The binder, an antibody Fv, covers a mostly helical patch on the putative mitochondrial redox protein FMP46 from Eremothecium, along with an arginine on a strand. Every structure and outcome here is a computed prediction, with no binding measurements behind it.

Target sequence: MSLLRTLQMQPRVITVFAEHANVGAASEILGALKTASGPKCKVQVSTMFPTLEQLIYMSEINRTAVAAQVPRLSELLQKPSFSEEFSSPLAQCTQDGVWRSQGGLWVDWEKRLLGADGQSVHELLGSSTMTID

Starting design: VH: QVQLKESGPGLVAPSQSLSITCTVSGFSLTDYAVHWVRQPPGKGLEWLGVISSGGRTYYNSALMSRLSINRDNSKSQVFLKLNSLQTDDTAIYYCARVLNPYVLALLYWGQGTLVTVSA VL: DIQMTQSPASLSASVGETVTITCRASENVYDFLAWYQHKQGKSPQLLVYNAKNLAEGVPSRFSGSGSGTQFSLKINSLQPEDFGSYYCQHDIQYPWTFGGGTKLEIK

The predicted pose of the binder on its target:
């Protein structure tokens, strides 16, 4: 992932998983990212549940935050990658009880940072505030 | 067949450093995390730290200033180093492997090696 | 760090009895909790993972239950080979912590 992106000289990607971009946690996260992510980051919103590989990676970063947003996380992690939850619409996942309504997760894939609210964006990305000479 | 085996110094003096080698077989260190756990005499199990399949390390908060975990993937070895030894570092030291990359419970354990820290 | 509190610290029971060991987490660990058996002179043995899943080869008289902050290990029809110490441990986040242990003595 990061090697291919670096060779292509593309910006670092932050993904926000949320049912809707303009309500609840997603709105807070996206607002915080406008000020904290700087011009070198591309912020993408996914209205689809993570793939199994993404979910495993996110859980390695911050299992507590993922478990709070994804009910039955331990069961999902044991399912085959083709199970219907993975890459399915988050609206459906909410109905199926595997996504908390109006919640969201943001992930910086390269820096391995993950959170569930705007405060976590400021705490984790804000710590990289530019130093002035 | 998954196996882990600890090899340590037995007796070490205080203020010195402890080095223990965990030699593994039946799996690649790049596929599974390996953890370290110890049990002081008459006490319970204490988690020390981990090296993940990707090579990241995490440590027990009380020991992190003295503890390091490294590995050599080509030799199938994981190394525990504990500096500035104290007598209360006397314990049986174990290395253990997770069940799989997503279920992190410790399924496979070494037989353990006793390290005594004594003047 | 998350603290794990086990009770009782020790327990005596007769063969054939049913016993229950409890474990409390200081924070929500969901179902990311494991149970281990540790007999003197042997390595720890995984009994239960993710709160309620039996590890391969573990007798069905063992069962785990609970979620969040309250967990139990139940041993039905206790056998002489079940004596030893039992530990709970969460794996929700680093650092991991074990409970203080429960020593099970068979009468």
């Amino acid at each position: 992932m990061s090697l291919l992106r670096t060779l292509q000289m593309q910006p670092r990607v932050i993904t926000v998983f949320a049912e809707h971009a303009n309500v609840g946690a997603a709105s807070e996260i996206l607002g915080a990212l406008k000020t904290a992510s700087g011009p070198k980051c591309k912020v993408q919103v996914s209205t689809m549940f993570p793939t199994l590989e993404q979910l495993i990676y996110m859980s390695e970063i911050n299992r507590t935050a993922v478990a709070a947003q994804v009910p039955r996380l331990s069961e999902l992690l044991q399912k085959p990658s083709f199970s219907e939850e993975f890459s399915s619409p988050l609206a459906q996942c909410t109905q199926d009880g595997v996504w908390r309504s109006q919640g969201g997760l943001w992930v910086d894939w390269e820096k391995r940072l993950l959170g569930a609210d705007g405060q976590s964006v400021h705490e984790l990305l804000g710590s990289s505030t530019m130093t002035i000479d | 067949q998954v196996q882990l085996k600890e090899s340590g110094p037995g007796l070490v003096a205080p203020s010195q450093s402890l080095s223990i080698t965990c030699t593994v077989s039946g799996f690649s260190l790049t596929d599974y995390a390996v953890h370290w756990v110890r049990q002081p005499p008459g006490k319970g199990l204490e988690w020390l730290g981990v090296i993940s399949s990707g090579g990241r390390t995490y440590y027990n908060s009380a020991l992190m200033s003295r503890l390091s975990i490294n590995r050599d993937n080509s030799k199938s070895q994981v190394f525990l180093k504990l500096n500035s030894l104290q007598t209360d570092d006397t314990a049986i030291y174990y290395c253990a492997r997770v069940l799989n990359p997503y279920v992190l419970a410790l399924l496979y354990w070494g037989q353990g090696t006793l390290v005594t820290v004594s003047a | 760090d998350i603290q794990m509190t086990q009770s009782p610290a020790s327990l005596s029971a007769s063969v054939g009895e049913t016993v229950t060991i409890t474990c409390r987490a200081s924070e929500n660990v969901y179902d990311f909790l494991a149970w281990y058996q540790h007999k003197q002179g042997k390595s720890p043995q995984l009994l239960v993972y993710n709160a309620k899943n039996l590890a391969e080869g573990v007798p069905s008289r063992f069962s785990g239950s609970g979620s969040g902050t309250q967990f139990s290990l139940k041993i039905n029809s206790l056998q002489p080979e079940d004596f030893g110490s039992y530990y709970c441990q969460h794996d929700i986040q680093y650092p991991w912590t074990f409970g203080g242990g429960t020593k099970l003595e068979i009468k």

Numbering runs sequentially along each chain, not by an antibody scheme. Binder residues are marked VH or VL, and unmarked residues belong to the target.

## VL D91T/Q93D

Would VL D91T/Q93D, both in CDR-L3, mature the starting design's affinity?

Prediction: No, it erodes affinity severely. VL D91 makes a salt bridge and a backbone hydrogen bond with R63, while VL Q93 hydrogen-bonds to T64. The variant has no reliable docked position. Taking the acid from R63 is a plausible cause, but neither change is tried alone.

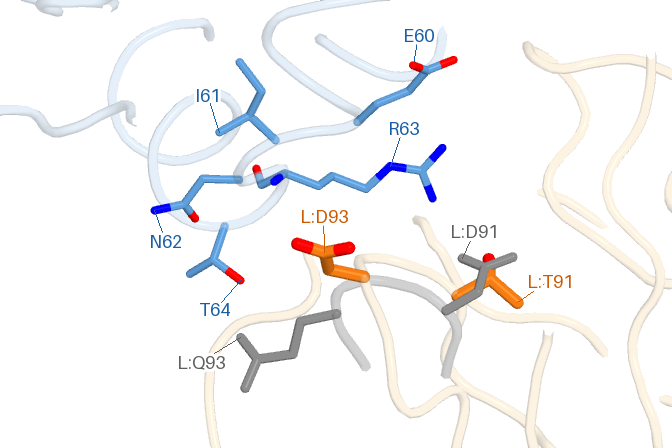
VL D91T/Q93D overlaid on the earlier pose near R63 and T64, with old side chains gray, new ones orange and target residues blue. The close-ups each come from a single predicted structure, whose polar contacts are dashed; the discussion ignores those that don't recur across predictions.

## VH G54D

Is VH G54D, in CDR-H2, better, worse or a tie?

Prediction: Better. Glycine makes no steady contact, whereas aspartate forms a salt bridge with R112. The acid may also offset repulsion between R112 and nearby VH R56. Elsewhere, VH Y102 gains contact with Q78. This becomes the best design so far.

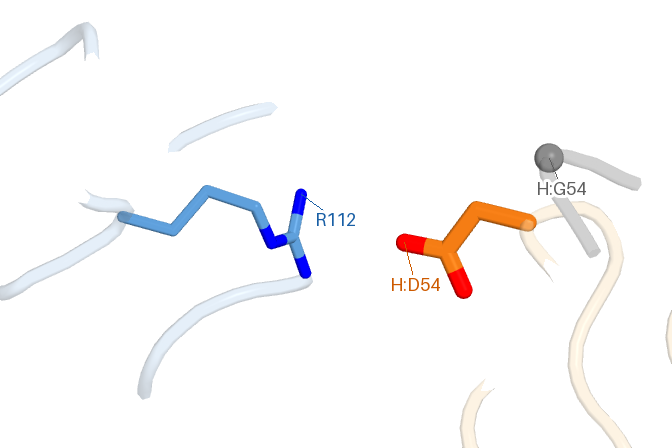
VH G54D beside R112.

## VH D54T/V103I

Does VH D54T/V103I, spanning CDR-H2 and CDR-H3, do anything to binding?

Prediction: Yes, it weakens it greatly. Threonine gives up the R112 salt bridge, isoleucine rests against Q78 just as valine does, and the binder shifts. The lost charge pair is the likelier cause, though the two changes cannot be separated.

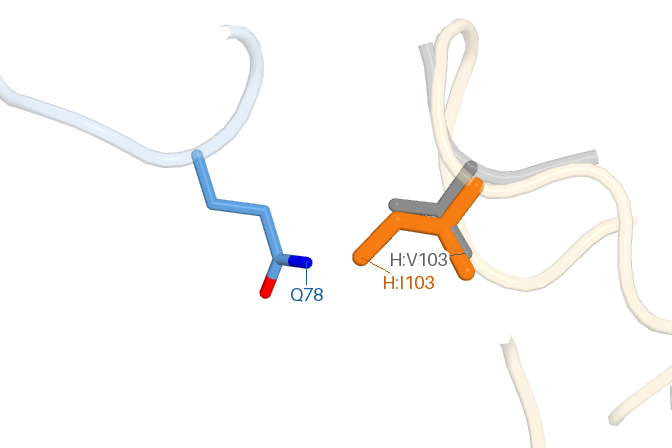
VH V103I beside Q78.

## VL Y30M

Would VL Y30M, in CDR-L1, count as affinity maturation?

Prediction: No, affinity falls sharply. Tyrosine lies against A67 and A68, and so does methionine, so the contacts alone do not explain the drop. A flexible chain may cover these small helical residues less well than a flat ring.

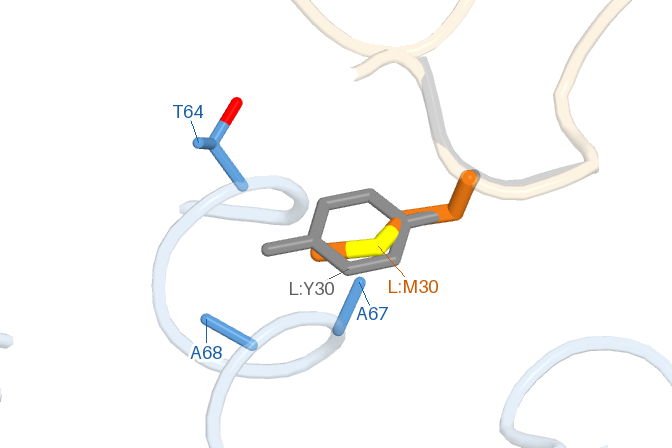
VL Y30M near A67 and A68.

## VH D54N

Which tag suits VH D54N: better, worse or tie?

Prediction: Worse, by a wide margin. Asparagine is about the size of aspartate but neutral. The salt bridge dwindles to a glancing contact with R112 and the binder moves, which suggests that charge is what counts here.

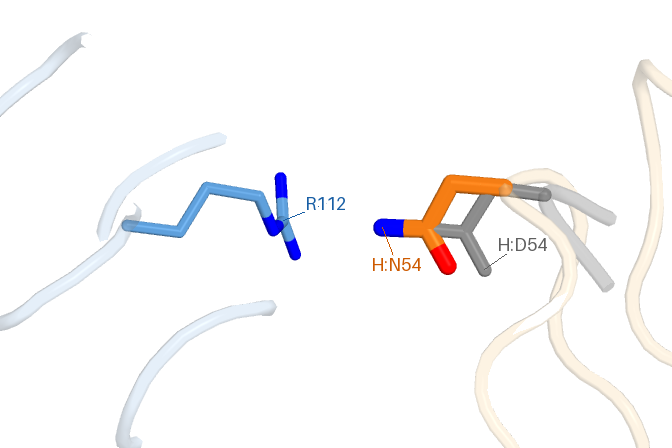
VH D54N beside R112.

## VL Y30N

Does VL Y30N affect binding at all?

Prediction: Yes, it weakens it markedly. With asparagine replacing the ring against A67 and A68, no dependable binding arrangement emerges. A short polar amide probably offers the two alanine methyl groups too little surface.

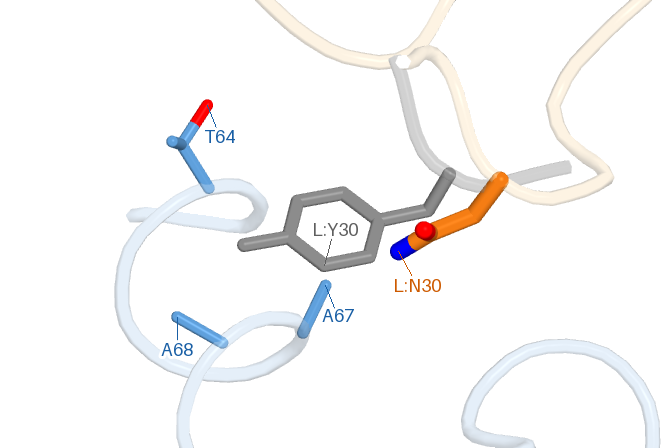
VL Y30N near A67 and A68.

## VL K52T

Is VL K52T, in CDR-L2, an affinity-maturing change?

Prediction: No, affinity stays about flat. Lysine forms a salt bridge with E75, and threonine has no lasting target contact. This charge pair appears dispensable, perhaps because water competes for it. The best design so far keeps lysine.

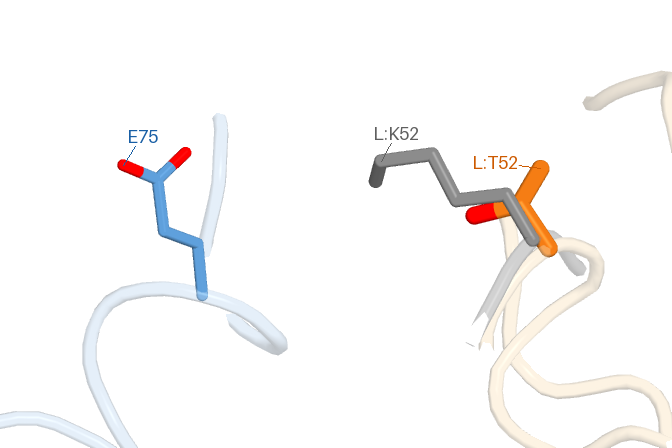
VL K52T near E75.

## VH A33S/P101R

Does VH A33S/P101R, in CDR-H1 and CDR-H3, rate as better, worse or a tie?

Prediction: Better. VH P101 only grazes E60, but arginine forms salt bridges with both E53 and E60 and lies against I56 and E60. Its long chain and charged tip suit this helix, where acids flank a hydrophobic residue. VH 33 has no steady contact before or after, so arginine probably drives the gain, though it is never tried alone. Both changes carry forward.

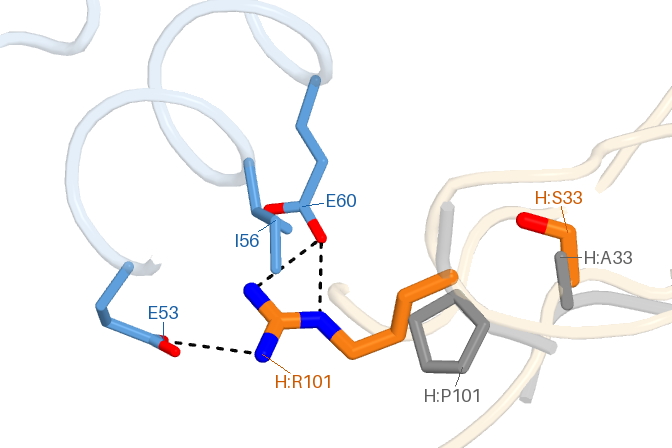
VH A33S/P101R, with E53, I56 and E60 drawn.

## VH Y102L/VL I92Y

Does binding respond to VH Y102L/VL I92Y, one change in each CDR3?

Prediction: Yes, it becomes far weaker. VH Y102 sits against L77 and Q78 and makes a backbone hydrogen bond with R63, while VL I92 touches R63 and T64. The variant cannot be placed with confidence. A bulky ring at VL 92 could crowd the helix, but either change may be responsible.

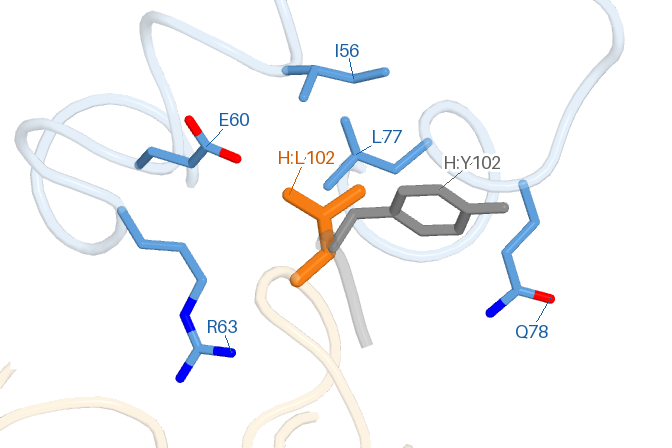
VH Y102L near I56, R63, L77 and Q78.

## VL Y30L

Would VL Y30L mature affinity?

Prediction: No, it erodes it badly. Leucine keeps A67 but loses A68, and VL N50 loses its contact with S74. A new hydrogen bond from VH R56 to the K111 backbone does not compensate. Hydrophobicity alone seems insufficient at VL 30.

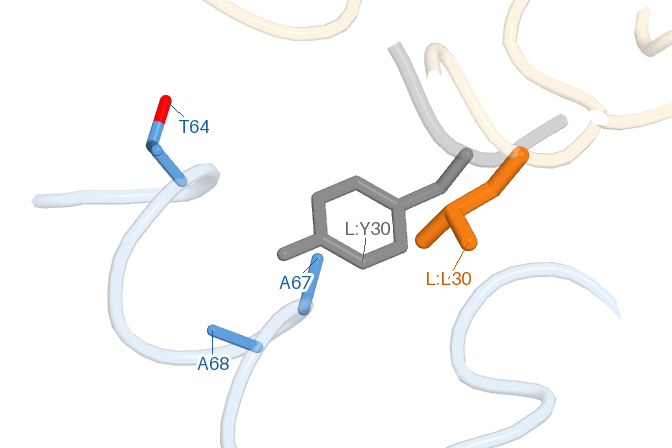
VL Y30L near A67 and A68.

## VH Y102V

Better, worse or tie: where does VH Y102V land?

Prediction: Better. Valine keeps the L77 contact and the backbone hydrogen bond with R63, and trades Q78 for I56. A compact, branched side chain seems to fit between the hydrophobic I56 and L77 more comfortably than tyrosine. The change joins the best design so far.

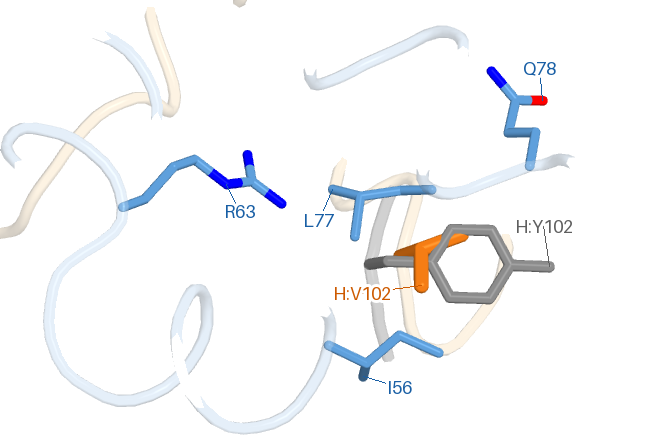
VH Y102V among I56, R63, L77 and Q78.

## VL I92Q

Does VL I92Q make any difference to binding?

Prediction: Yes, it weakens it substantially. Isoleucine rests on both R63 and T64. Glutamine still touches T64 and adds a hydrogen bond to it, but loses R63. The new bond apparently cannot replace nonpolar contact with the arginine.

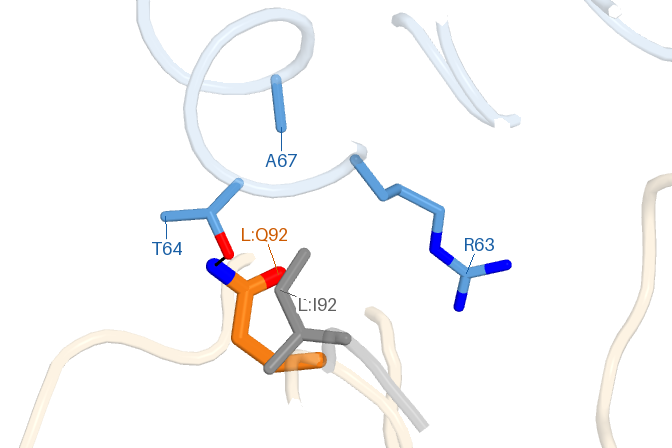
VL I92Q near R63 and T64.

## VH L104T

Would VH L104T, in CDR-H3, be considered affinity-maturing?

Prediction: No, affinity is essentially unchanged. Leucine leans on R63, whereas threonine hydrogen-bonds to it. Meanwhile, the backbone hydrogen bond between VH V102 and R63 disappears, so gains and losses may cancel. Leucine stays.

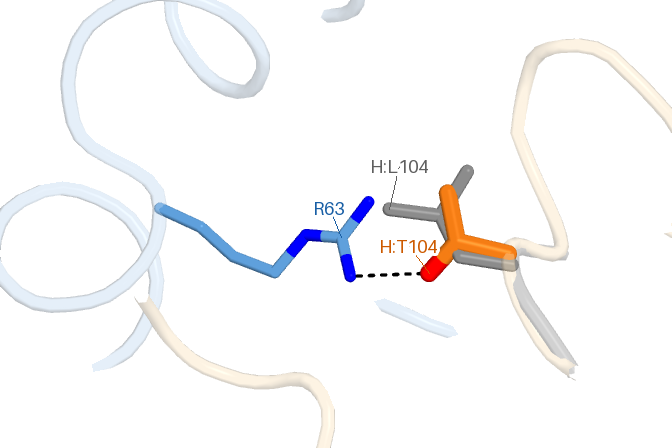
VH L104T beside R63.

## VL F32L

How is VL F32L, in CDR-L1, tagged: better, worse or tie?

Prediction: Much worse. Phenylalanine touches R63, L73 and S74 at once, and with leucine the complex has no trustworthy arrangement. The smaller side chain probably cannot span these residues, and it offers the arginine no aromatic face.

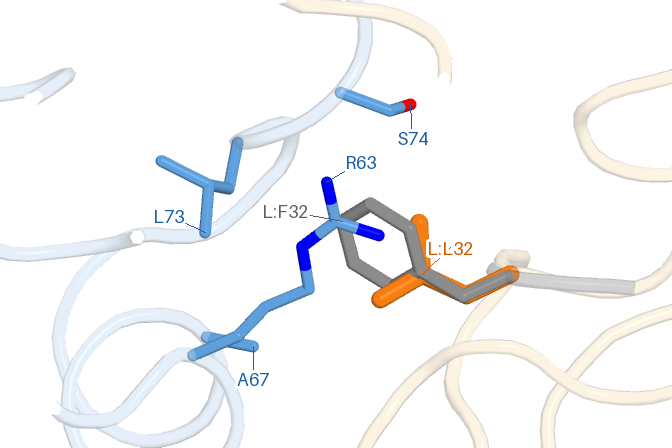
VL F32L overlaid on the earlier pose near R63, L73 and S74.

## VH D54G/VL F32Y

Does VH D54G/VL F32Y alter binding?

Prediction: Yes, it weakens it drastically, leaving no convincing docked position. Glycine removes the acid that pairs with R112, and tyrosine adds a hydroxyl to the ring that meets R63, L73 and S74. The starting design docks with glycine at VH 54, which hints that the hydroxyl fits poorly, but that change is not isolated.

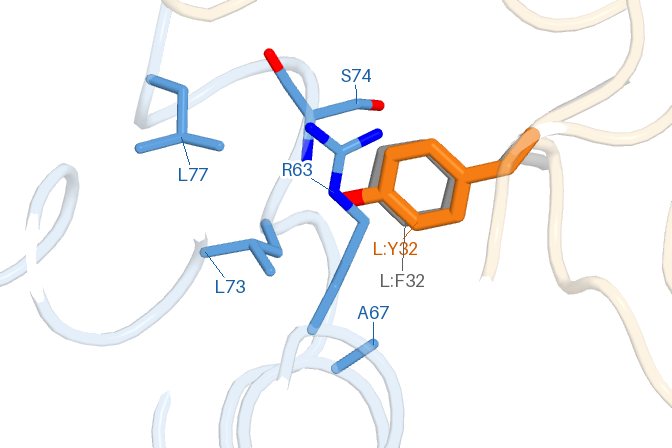
VL F32Y near R63, L73 and S74.

## VL N50S/I92T

Is VL N50S/I92T, in CDR-L2 and CDR-L3, a step in affinity maturation?

Prediction: No, affinity drops steeply. VL N50 sits against S74, but serine only brushes S74 and Q78. At VL 92, threonine scarcely reaches R63 and T64, both of which isoleucine covers. The shorter side chains seem to loosen the fit, though the share of each is unknown.

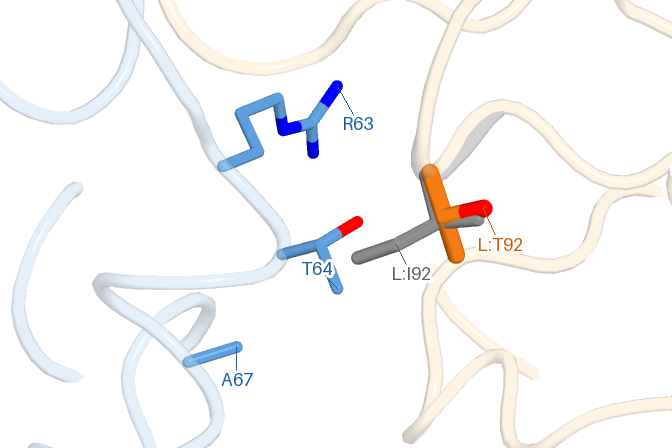
VL I92T near R63 and T64.

## VL Y30H

Does VL Y30H come out better, worse or tied?

Prediction: A tie. Histidine keeps A67 and loses A68, as leucine does, yet avoids leucine's large penalty. Since methionine and asparagine also fare poorly, a flat aromatic ring seems to matter more than touching both alanines. Tyrosine stays.

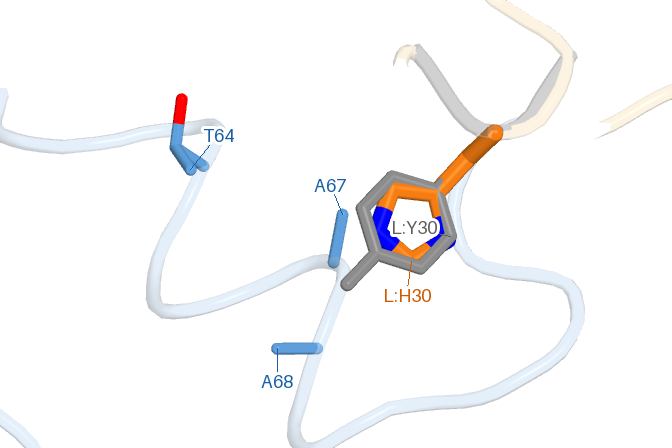
VL Y30H near A67 and A68.

## The overall best design

The best design carries VH A33S/G54D/P101R/Y102V with VL unchanged. It is predicted to bind far better than the start, with a confidently modelled interface.

Final design: VH: QVQLKESGPGLVAPSQSLSITCTVSGFSLTDYSVHWVRQPPGKGLEWLGVISSDGRTYYNSALMSRLSINRDNSKSQVFLKLNSLQTDDTAIYYCARVLNRVVLALLYWGQGTLVTVSA VL: DIQMTQSPASLSASVGETVTITCRASENVYDFLAWYQHKQGKSPQLLVYNAKNLAEGVPSRFSGSGSGTQFSLKINSLQPEDFGSYYCQHDIQYPWTFGGGTKLEIK

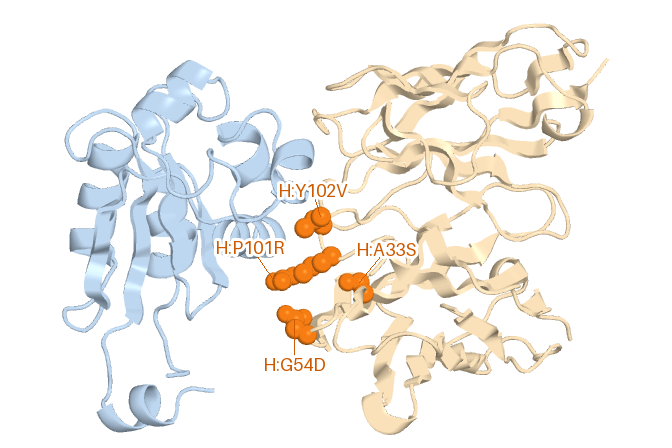
The final complex, with the target pale blue, the binder pale orange and side chains that differ from the start as orange spheres.

## What this target wants

The predictions favor matching the target's charges: aspartate at VH 54 for R112 and, judging from paired changes, arginine at VH 101 for E53 and E60 and aspartate at VL 91 for R63. Around R63, they favor close nonpolar contact from phenylalanine at VL 32 and isoleucine at VL 92, with a compact valine at VH 102 against I56 and L77. Near A67 they favor an aromatic ring at VL 30, either tyrosine or histidine.

The best design also keeps VL D31 and VL N50 at S74, VL Q93 at T64 and VH V103 at Q78, though none is tested alone. VL 52 and VH 104 each tolerate threonine without predicted gain.

The predictions argue against neutralizing VH 54, giving up the ring at VL 30 or VL 32, and trading nonpolar contact at VL 92 for a hydrogen bond.